Side-chain replacements in an antibody against a NIPSNAP domain protein

The target is a NIPSNAP domain-containing protein from Pseudomonadota. Its site is mostly helical, with acidic side chains set among tyrosines and small or aliphatic residues. The binder is an antibody Fv.

Target sequence: MNHYLIELYTPNAVWQALPIQERQQYLADVGAAMGGLSNLGVELLTLTEIDTAVDQSSHHRFMGIWRFPNQQARDALLTGIQASGWYDYFDHVNAAGTEGDFQQHLDALAKF

Starting design: VH: EVTLKESGPALVKPTQTLTLTCTFSGFSMTSYYFRIGWIRQPPGKALEWLANINLLDKKRYNPSLKNRLTISKDTSKNQVVLTMTNMDPVDTATYYCARLKFGVFDVWGQGTMVTVSS VL: DIQMTQSPSSLSASVGDRVTITCLASEDIFIFVAWYQQKPGKAPKLLIYAADTLQSGVPSRFSGSGSGTDYTLTISSLQPEDFATYYCQQGRGTHFTFGGGTKVEIK

Structure prediction before any mutation:
Amino acid sequence: MNHYLIELYTPNAVWQALPIQERQQYLADVGAAMGGLSNLGVELLTLTEIDTAVDQSSHHRFMGIWRFPNQQARDALLTGIQASGWYDYFDHVNAAGTEGDFQQHLDALAKF
Amino acid sequence: EVTLKESGPALVKPTQTLTLTCTFSGFSMTSYYFRIGWIRQPPGKALEWLANINLLDKKRYNPSLKNRLTISKDTSKNQVVLTMTNMDPVDTATYYCARLKFGVFDVWGQGTMVTVSS
Amino acid sequence: DIQMTQSPSSLSASVGDRVTITCLASEDIFIFVAWYQQKPGKAPKLLIYAADTLQSGVPSRFSGSGSGTDYTLTISSLQPEDFATYYCQQGRGTHFTFGGGTKVEIK
């Protein structure tokens, strides 16, 4: 069963106070550390800036969308993000879910 | 070149407070995502993590020793200080400081032996 | 806290032998395991992180594997300089724990 993670994040004041070279080095180290996670089936669908012109747009500036073969792979990514110190530099929210069914989703909404 | 060096007393009497200083160099370009941690090793025994701190002053302590430990930093001197209160002979160990990066201690100091006896 | 049970506690081997050391975590650590080598009187040295990634400068005869709770360090052909004590360490959370160590001795 596919699992999904949506991330929304915005660089905070701590990030913006870093010299550009330190930001680049940190991001390079994060990228290198993520190589081991691909062996668990962690799949990056997209990392992009948020189009703020869209109606009901998030106040965050960046988003990531990930797919996983199981919960263990998703939790490995979440553990790695925490270990990297990401949340010291970025205001961040997560939304996690599984592969859905359209009719089951509508039923769940009706019963909410 | 990344280096770390521990300094402090070689001998401490029971009940005294141990103060250890870690002086590091070679990663001034890497300021906020690294942590400096302390690990000890009693003679002939396994490694035990004690505490760590990052340059944003976010601190973590081993829960079993939390009430005895204080970690702090002096970024102007590239130093991290560990204080451990109420020392006991069972605390006799080699004390290491090490750089923590993404949950891994990738560079270690040489260690300093601290003996606790009267 | 996550406990790391390392086995064996010691082993004897000859130069050229294949050596396997295991670590069992008390809960899933999602490949966030590191392996260290320590020689007498010296500080530990990082060998492997993220379960299977070799640290720069570490010989390719060292390898790591595993997932979930079960992890293994392998030395494919033991060399004279490999007689040391090896430790695993979980890096999943904010509280780090080490295995009890495995002393590799000359036979």

All structures and outcomes here are inferred from computer predictions, and none is measured. Numbering runs sequentially along each chain and follows no antibody scheme.

At the start, heavy-chain CDR-H1 lies by target E22, Y26 and Y89, CDR-H2 gathers around target D88, and CDR-H3 reaches target D29 and S84. The light chain mainly covers the target helix from Q72 to G80. Each variant is made from the running best, initially the starting design, and compared with it.

Variant 1 is heavy-chain F102K + light-chain F30M. Heavy-chain F102, in CDR-H3, nestles among target Y26, D29, V30, A33 and S84, while light-chain F30, in CDR-L1, rests on target Q72, D75 and A76. With both replacements in place, predicted binding falls sharply. No reliable complex emerges, so the new contacts are unknown. Burying lysine's charge in a largely nonpolar patch is a plausible cost, but the two effects cannot be separated.

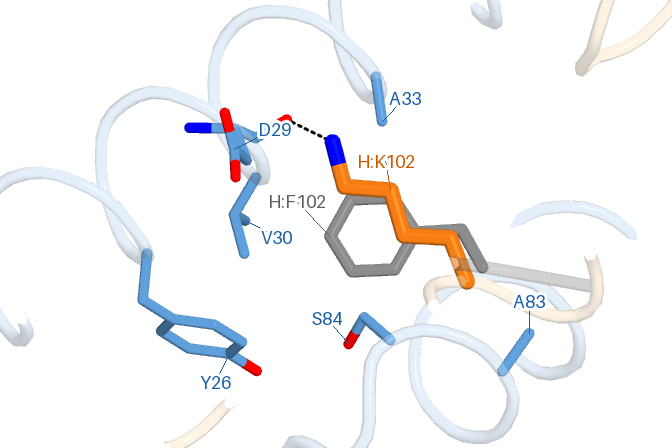
Heavy-chain F102K near target Y26, D29, V30, A33 and S84, with the old side chain gray, the new one orange and target residues blue. Dashes in these pictures mark polar contacts in a single prediction; only those that persist from model to model count as bonds in the text.

Variant 2 is heavy-chain L56M, in CDR-H2, where the leucine lies against target V14 and D88. L56M is likely a setback for predicted binding. The antibody's placement becomes uncertain. Methionine is also hydrophobic, but it is unbranched and more flexible, which suggests that shape matters here.

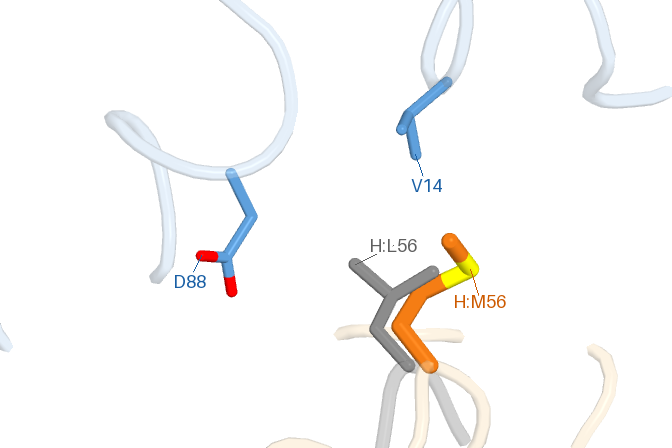
Heavy-chain L56M beside target V14 and D88.

Variant 3 is heavy-chain L56A + K101N. The leucine meets target V14 and D88, and the CDR-H3 lysine forms a salt bridge with target D29. The prediction classes this pair as affinity-reducing. It yields no dependable binding geometry. Alanine offers less nonpolar surface and asparagine has no charge, so either could be responsible.

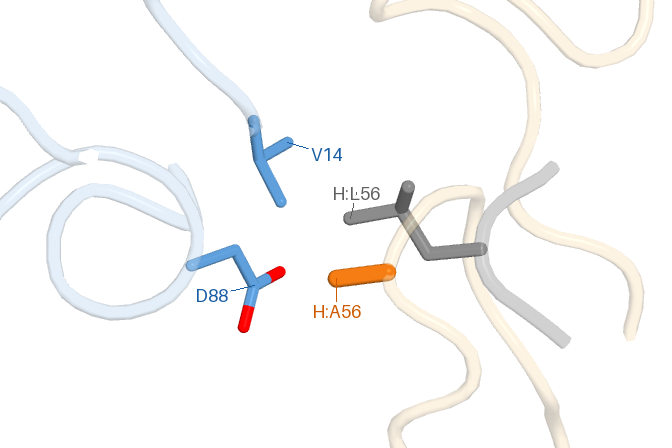
Heavy-chain L56A beside target V14 and D88.

Variant 4 is heavy-chain S31R + light-chain F30T. The CDR-H1 serine hydrogen-bonds to target E22, and the phenylalanine covers target Q72, D75 and A76. Set against the running best, predicted affinity comes out far behind. The complex is too uncertain to read. Arginine may be too long for the serine's place despite its attractive charge, or threonine too small and polar to replace a ring.

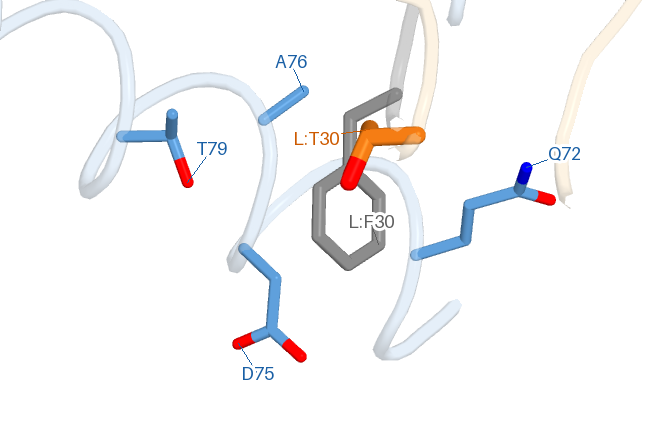
Light-chain F30T near target Q72, D75, A76 and T79.

Variant 5 is heavy-chain Y33R, in CDR-H1. The tyrosine leans on target Y26 and Y89, hydrogen-bonds to D29 and has a backbone hydrogen bond with Y89. Under this variant, interaction with the target is predicted to be strongly favoured, and it becomes the running best. The arginine forms a salt bridge with target E22. Neighbouring heavy-chain Y32 leaves target Y89 and gains a backbone hydrogen bond with E22, while light-chain D28 gains a hydrogen bond to target Q72. The benefit probably combines charge matching with a resettling of the interface. A residue with many contacts can still be worth replacing.

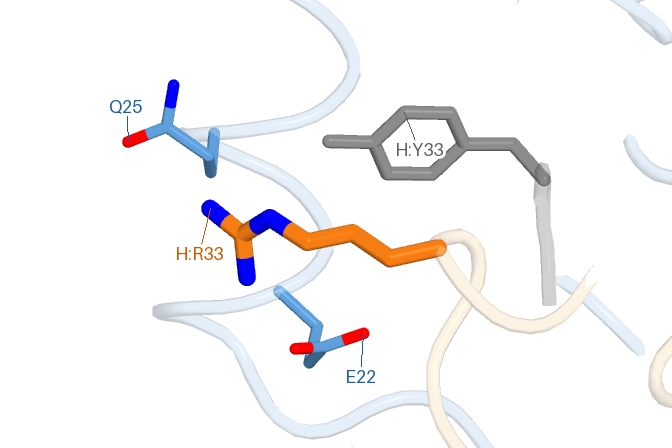
Heavy-chain Y33R near target E22 and Q25, with the old binder laid onto the new pose.

Variant 6 is heavy-chain K101P + light-chain R92G. The lysine pairs with target D29, and the CDR-L3 arginine lies along target T79. With these in place, predicted binding falls. Proline only grazes target A83, glycine scarcely reaches T79 and A83, and heavy-chain R35 loses its hydrogen bond to the target A83 backbone. Proline restricts a backbone and glycine loosens it, so altered loop shape may add to the lost contact.

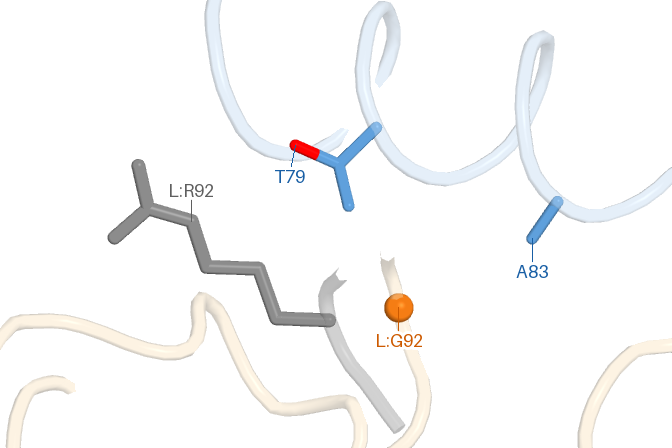
Light-chain R92G near target T79 and A83.

Variant 7 is heavy-chain F102L, replacing the ring that sits among target Y26, D29, V30, A33 and S84. F102L is likely a large setback for predicted binding. Leucine keeps only the S84 contact, and heavy-chain K101 loses its salt bridge to target D29. The smaller side chain apparently cannot span this patch as a broad, flat ring does.

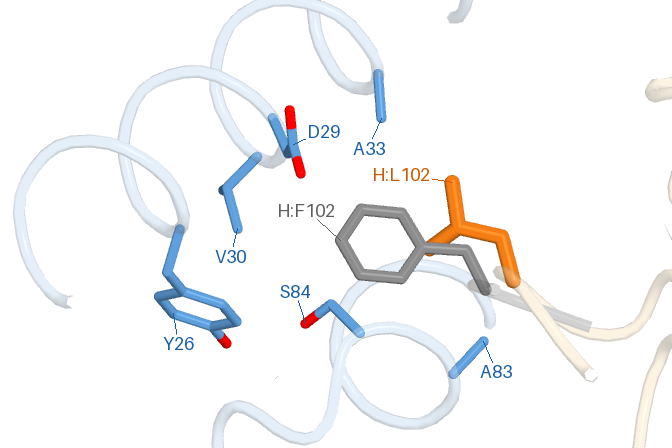
Heavy-chain F102L among target Y26, D29, V30, A33 and S84.

Variant 8 is heavy-chain N54V, in CDR-H2, where the asparagine hydrogen-bonds to target D88. Its computed classification is strongly affinity-reducing. Valine finds no lasting contact. Heavy-chain L55 now meets target Y89, but the links from heavy-chain K101 to target D29 and from light-chain D28 to target Q72 disappear. Valine's side chain cannot donate a hydrogen bond, and losing that anchor may shift the whole antibody.

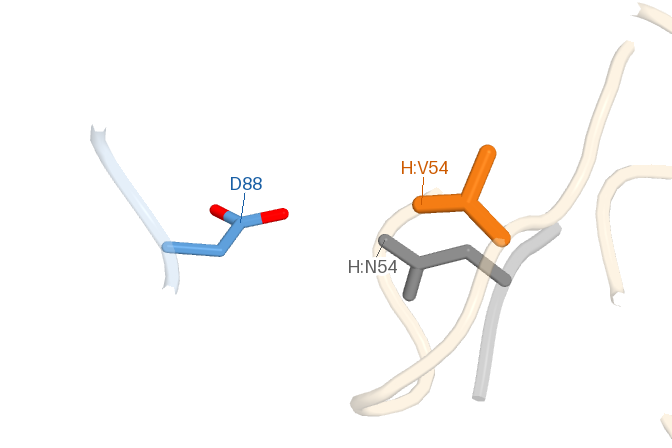
Heavy-chain N54V beside target D88.

Variant 9 is heavy-chain Y32R. In the running best, this CDR-H1 tyrosine lies across target E22, Q25 and Y26, with a backbone hydrogen bond to E22 and a hydrogen bond to D29. Predicted affinity comes out far behind that of the running best. No trustworthy pose is found. Acidic neighbours might seem to invite arginine, but it probably cannot reproduce the fit of the ring and its hydroxyl.

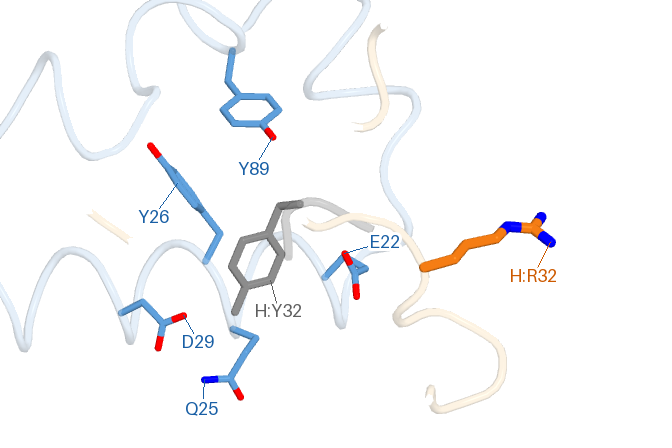
Heavy-chain Y32R near target E22, Q25, Y26 and D29, with the variant laid onto the earlier design's pose.

Variant 10 is heavy-chain Y32K, exchanging the same tyrosine, with its contacts to target E22, Q25, Y26 and D29, for lysine. Under this variant, interaction is expected to be strongly disfavoured. Again the placement is unresolved. Taken with Y32R, this suggests that positive charge is no substitute for tyrosine here, although it suits the position next door.

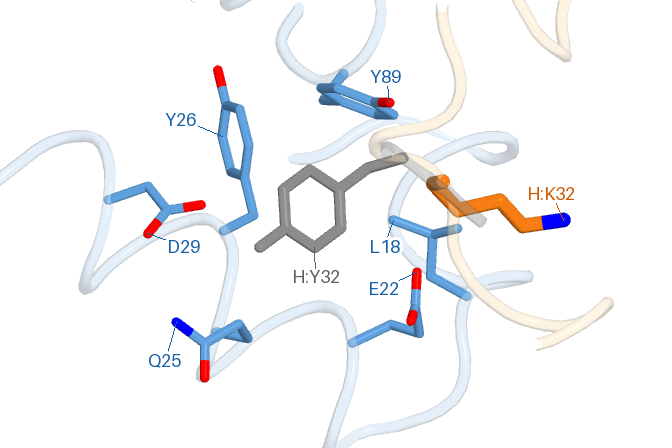
Heavy-chain Y32K near target E22, Q25, Y26 and D29, with the variant laid onto the earlier design's pose.

Variant 11 is light-chain D28K + R92L. The CDR-L1 aspartate hydrogen-bonds to target Q72, and the arginine rests against target T79. With the pair in place, predicted binding falls steeply. Leucine preserves the T79 contact, whereas lysine merely brushes Q72. The lost hydrogen bond is one candidate cause, but both replacements alter charge and neither is tested alone.

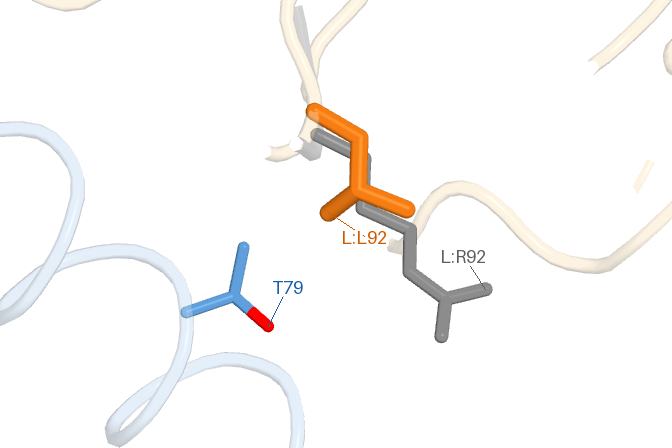
Light-chain R92L beside target T79.

Variant 12 is light-chain F30L, at the ring covering target Q72, D75 and A76. F30L is likely an improvement in predicted binding, and it joins heavy-chain Y33R in the running best. Leucine touches the same residues, while heavy-chain K101 loses its salt bridge to target D29. The contacts do not explain the gain, though a compact side chain may sit more easily on this helix.

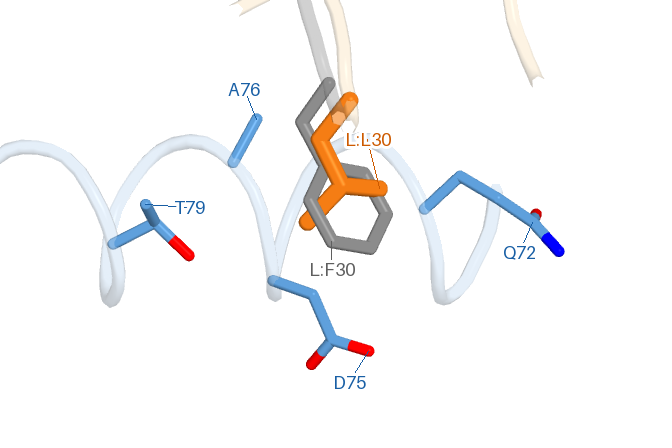
Light-chain F30L near target Q72, D75, A76 and T79.

Variant 13 is heavy-chain S31R + F102T. The serine hydrogen-bonds to target E22, and the phenylalanine now contacts target D29, V30, A33 and S84. The prediction classes the pair as strongly affinity-reducing. It gives no credible arrangement of the complex. A cost from removing the ring would agree with F102L, but S31R may contribute too.

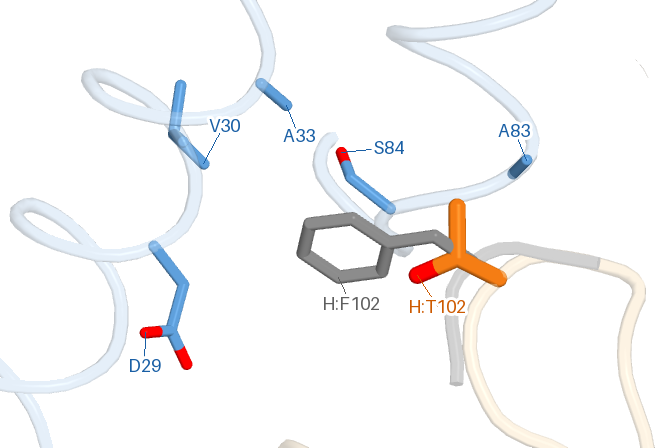
Heavy-chain F102T among target D29, V30, A33 and S84.

Variant 14 is heavy-chain F102L again, now with light-chain L30 present, replacing the ring against target D29, V30, A33 and S84. Set against the running best, its predicted affinity comes out behind. Once more leucine reaches only S84. The same loss of contact in two backgrounds supports the idea that this patch needs a large ring.

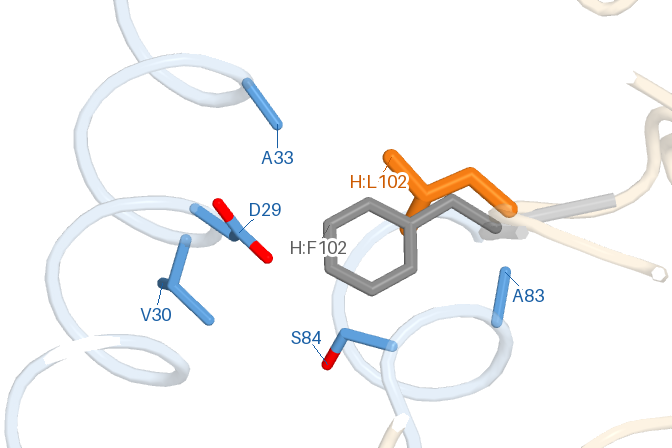
Heavy-chain F102L among target D29, V30, A33 and S84.

Variant 15 is heavy-chain L56I + K101H. The leucine lies against target V14 and D88, while the lysine by now only skims target D29. Under this variant, interaction is predicted to be favoured, and both replacements pass into the running best. Isoleucine keeps the leucine's partners, histidine stays at the fringe of D29, and heavy-chain F102 regains contact with target Y26. Better seating of that ring may explain the gain, which cannot be assigned to either replacement alone.

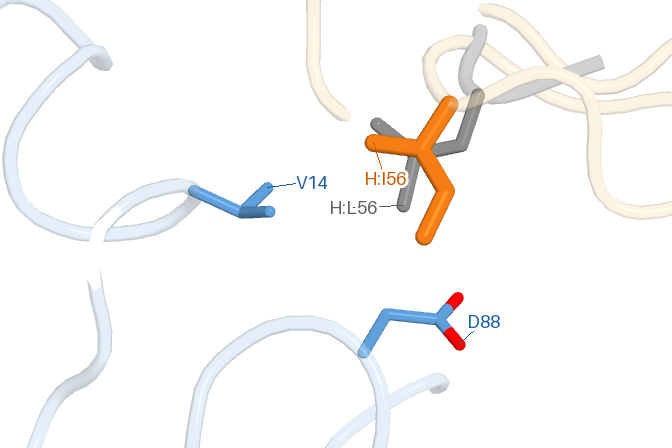
Heavy-chain L56I beside target V14 and D88.

Variant 16 is heavy-chain R33D + light-chain F32Q. The arginine now has only glancing contact with target E22 and Q25, and the CDR-L1 phenylalanine lies over target A76, T79 and G80. With both in place, predicted binding falls. Aspartate has no stable partner and glutamine retains only T79, although heavy-chain Y32 gains a backbone hydrogen bond with target Y89. Repulsion near target E22 and lost cover over the helix's small residues are both plausible causes.

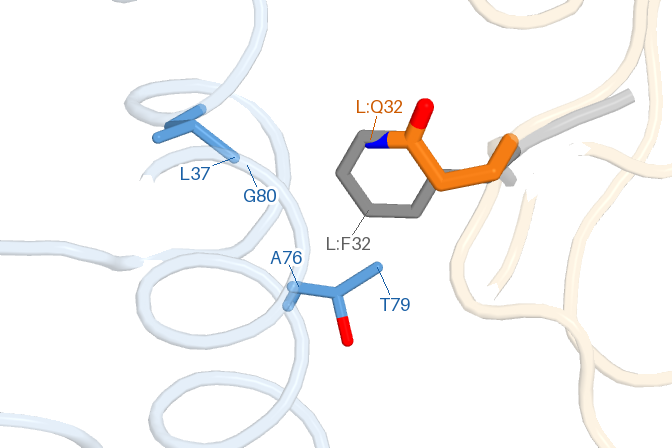
Light-chain F32Q near target L37, A76, T79 and G80.

Variant 17 is heavy-chain L55Y, in CDR-H2, where the leucine rests on target Y89. L55Y is likely a large setback for predicted binding. Tyrosine touches target L18 and Y89 and hydrogen-bonds to Y89. Heavy-chain Y32 also gains a hydrogen bond to the target Q25 backbone, and heavy-chain R33 a salt bridge with target D29. However, heavy-chain R35 loses its salt bridge to target D88, and heavy-chain F102 parts from target Y26. The added bulk seems to win new contacts at the expense of more valuable ones.

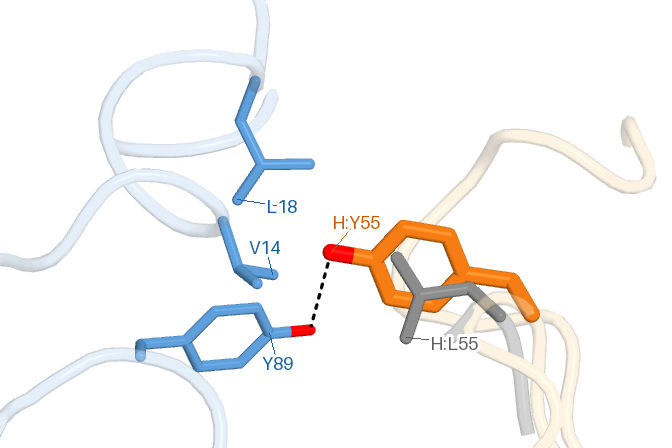
Heavy-chain L55Y near target V14, L18 and Y89.

The best design overall is variant 15, which carries heavy-chain Y33R + L56I + K101H and light-chain F30L. Its predicted binding ranks far above that of the start.

Final design: VH: EVTLKESGPALVKPTQTLTLTCTFSGFSMTSYRFRIGWIRQPPGKALEWLANINLIDKKRYNPSLKNRLTISKDTSKNQVVLTMTNMDPVDTATYYCARLHFGVFDVWGQGTMVTVSS VL: DIQMTQSPSSLSASVGDRVTITCLASEDILIFVAWYQQKPGKAPKLLIYAADTLQSGVPSRFSGSGSGTDYTLTISSLQPEDFATYYCQQGRGTHFTFGGGTKVEIK

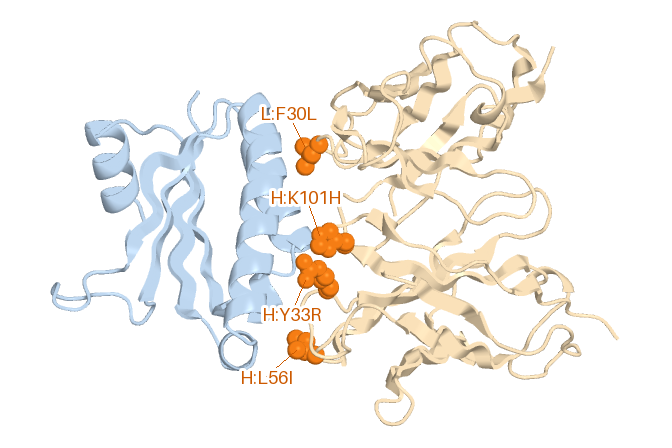
The whole final complex, with the target pale blue, the binder pale orange and the side chains that differ from the start as orange spheres.

Against this target, the predictions favour an aromatic centre: tyrosine at heavy-chain 32, lying along the target helix from E22 to D29, and phenylalanine at heavy-chain 102, reaching from target Y26 and V30 to S84. Around target D88 they favour a hydrogen-bond donor at heavy-chain 54, accompanied by salt bridges from heavy-chain R35 and K58, neither of which is varied here. Branched aliphatic side chains suit the edges, with leucine at heavy-chain 55 and light-chain 30, and isoleucine or leucine at heavy-chain 56. At heavy-chain 33, near target E22, arginine is strongly preferred to tyrosine, whereas the salt bridge from heavy-chain 101 appears dispensable.

On the weaker evidence of paired replacements, the predictions also favour keeping heavy-chain S31 and light-chain D28, F32 and R92. They argue against a basic residue at heavy-chain 32, a smaller side chain at heavy-chain 102, and valine, tyrosine or methionine at heavy-chain 54, 55 and 56 respectively.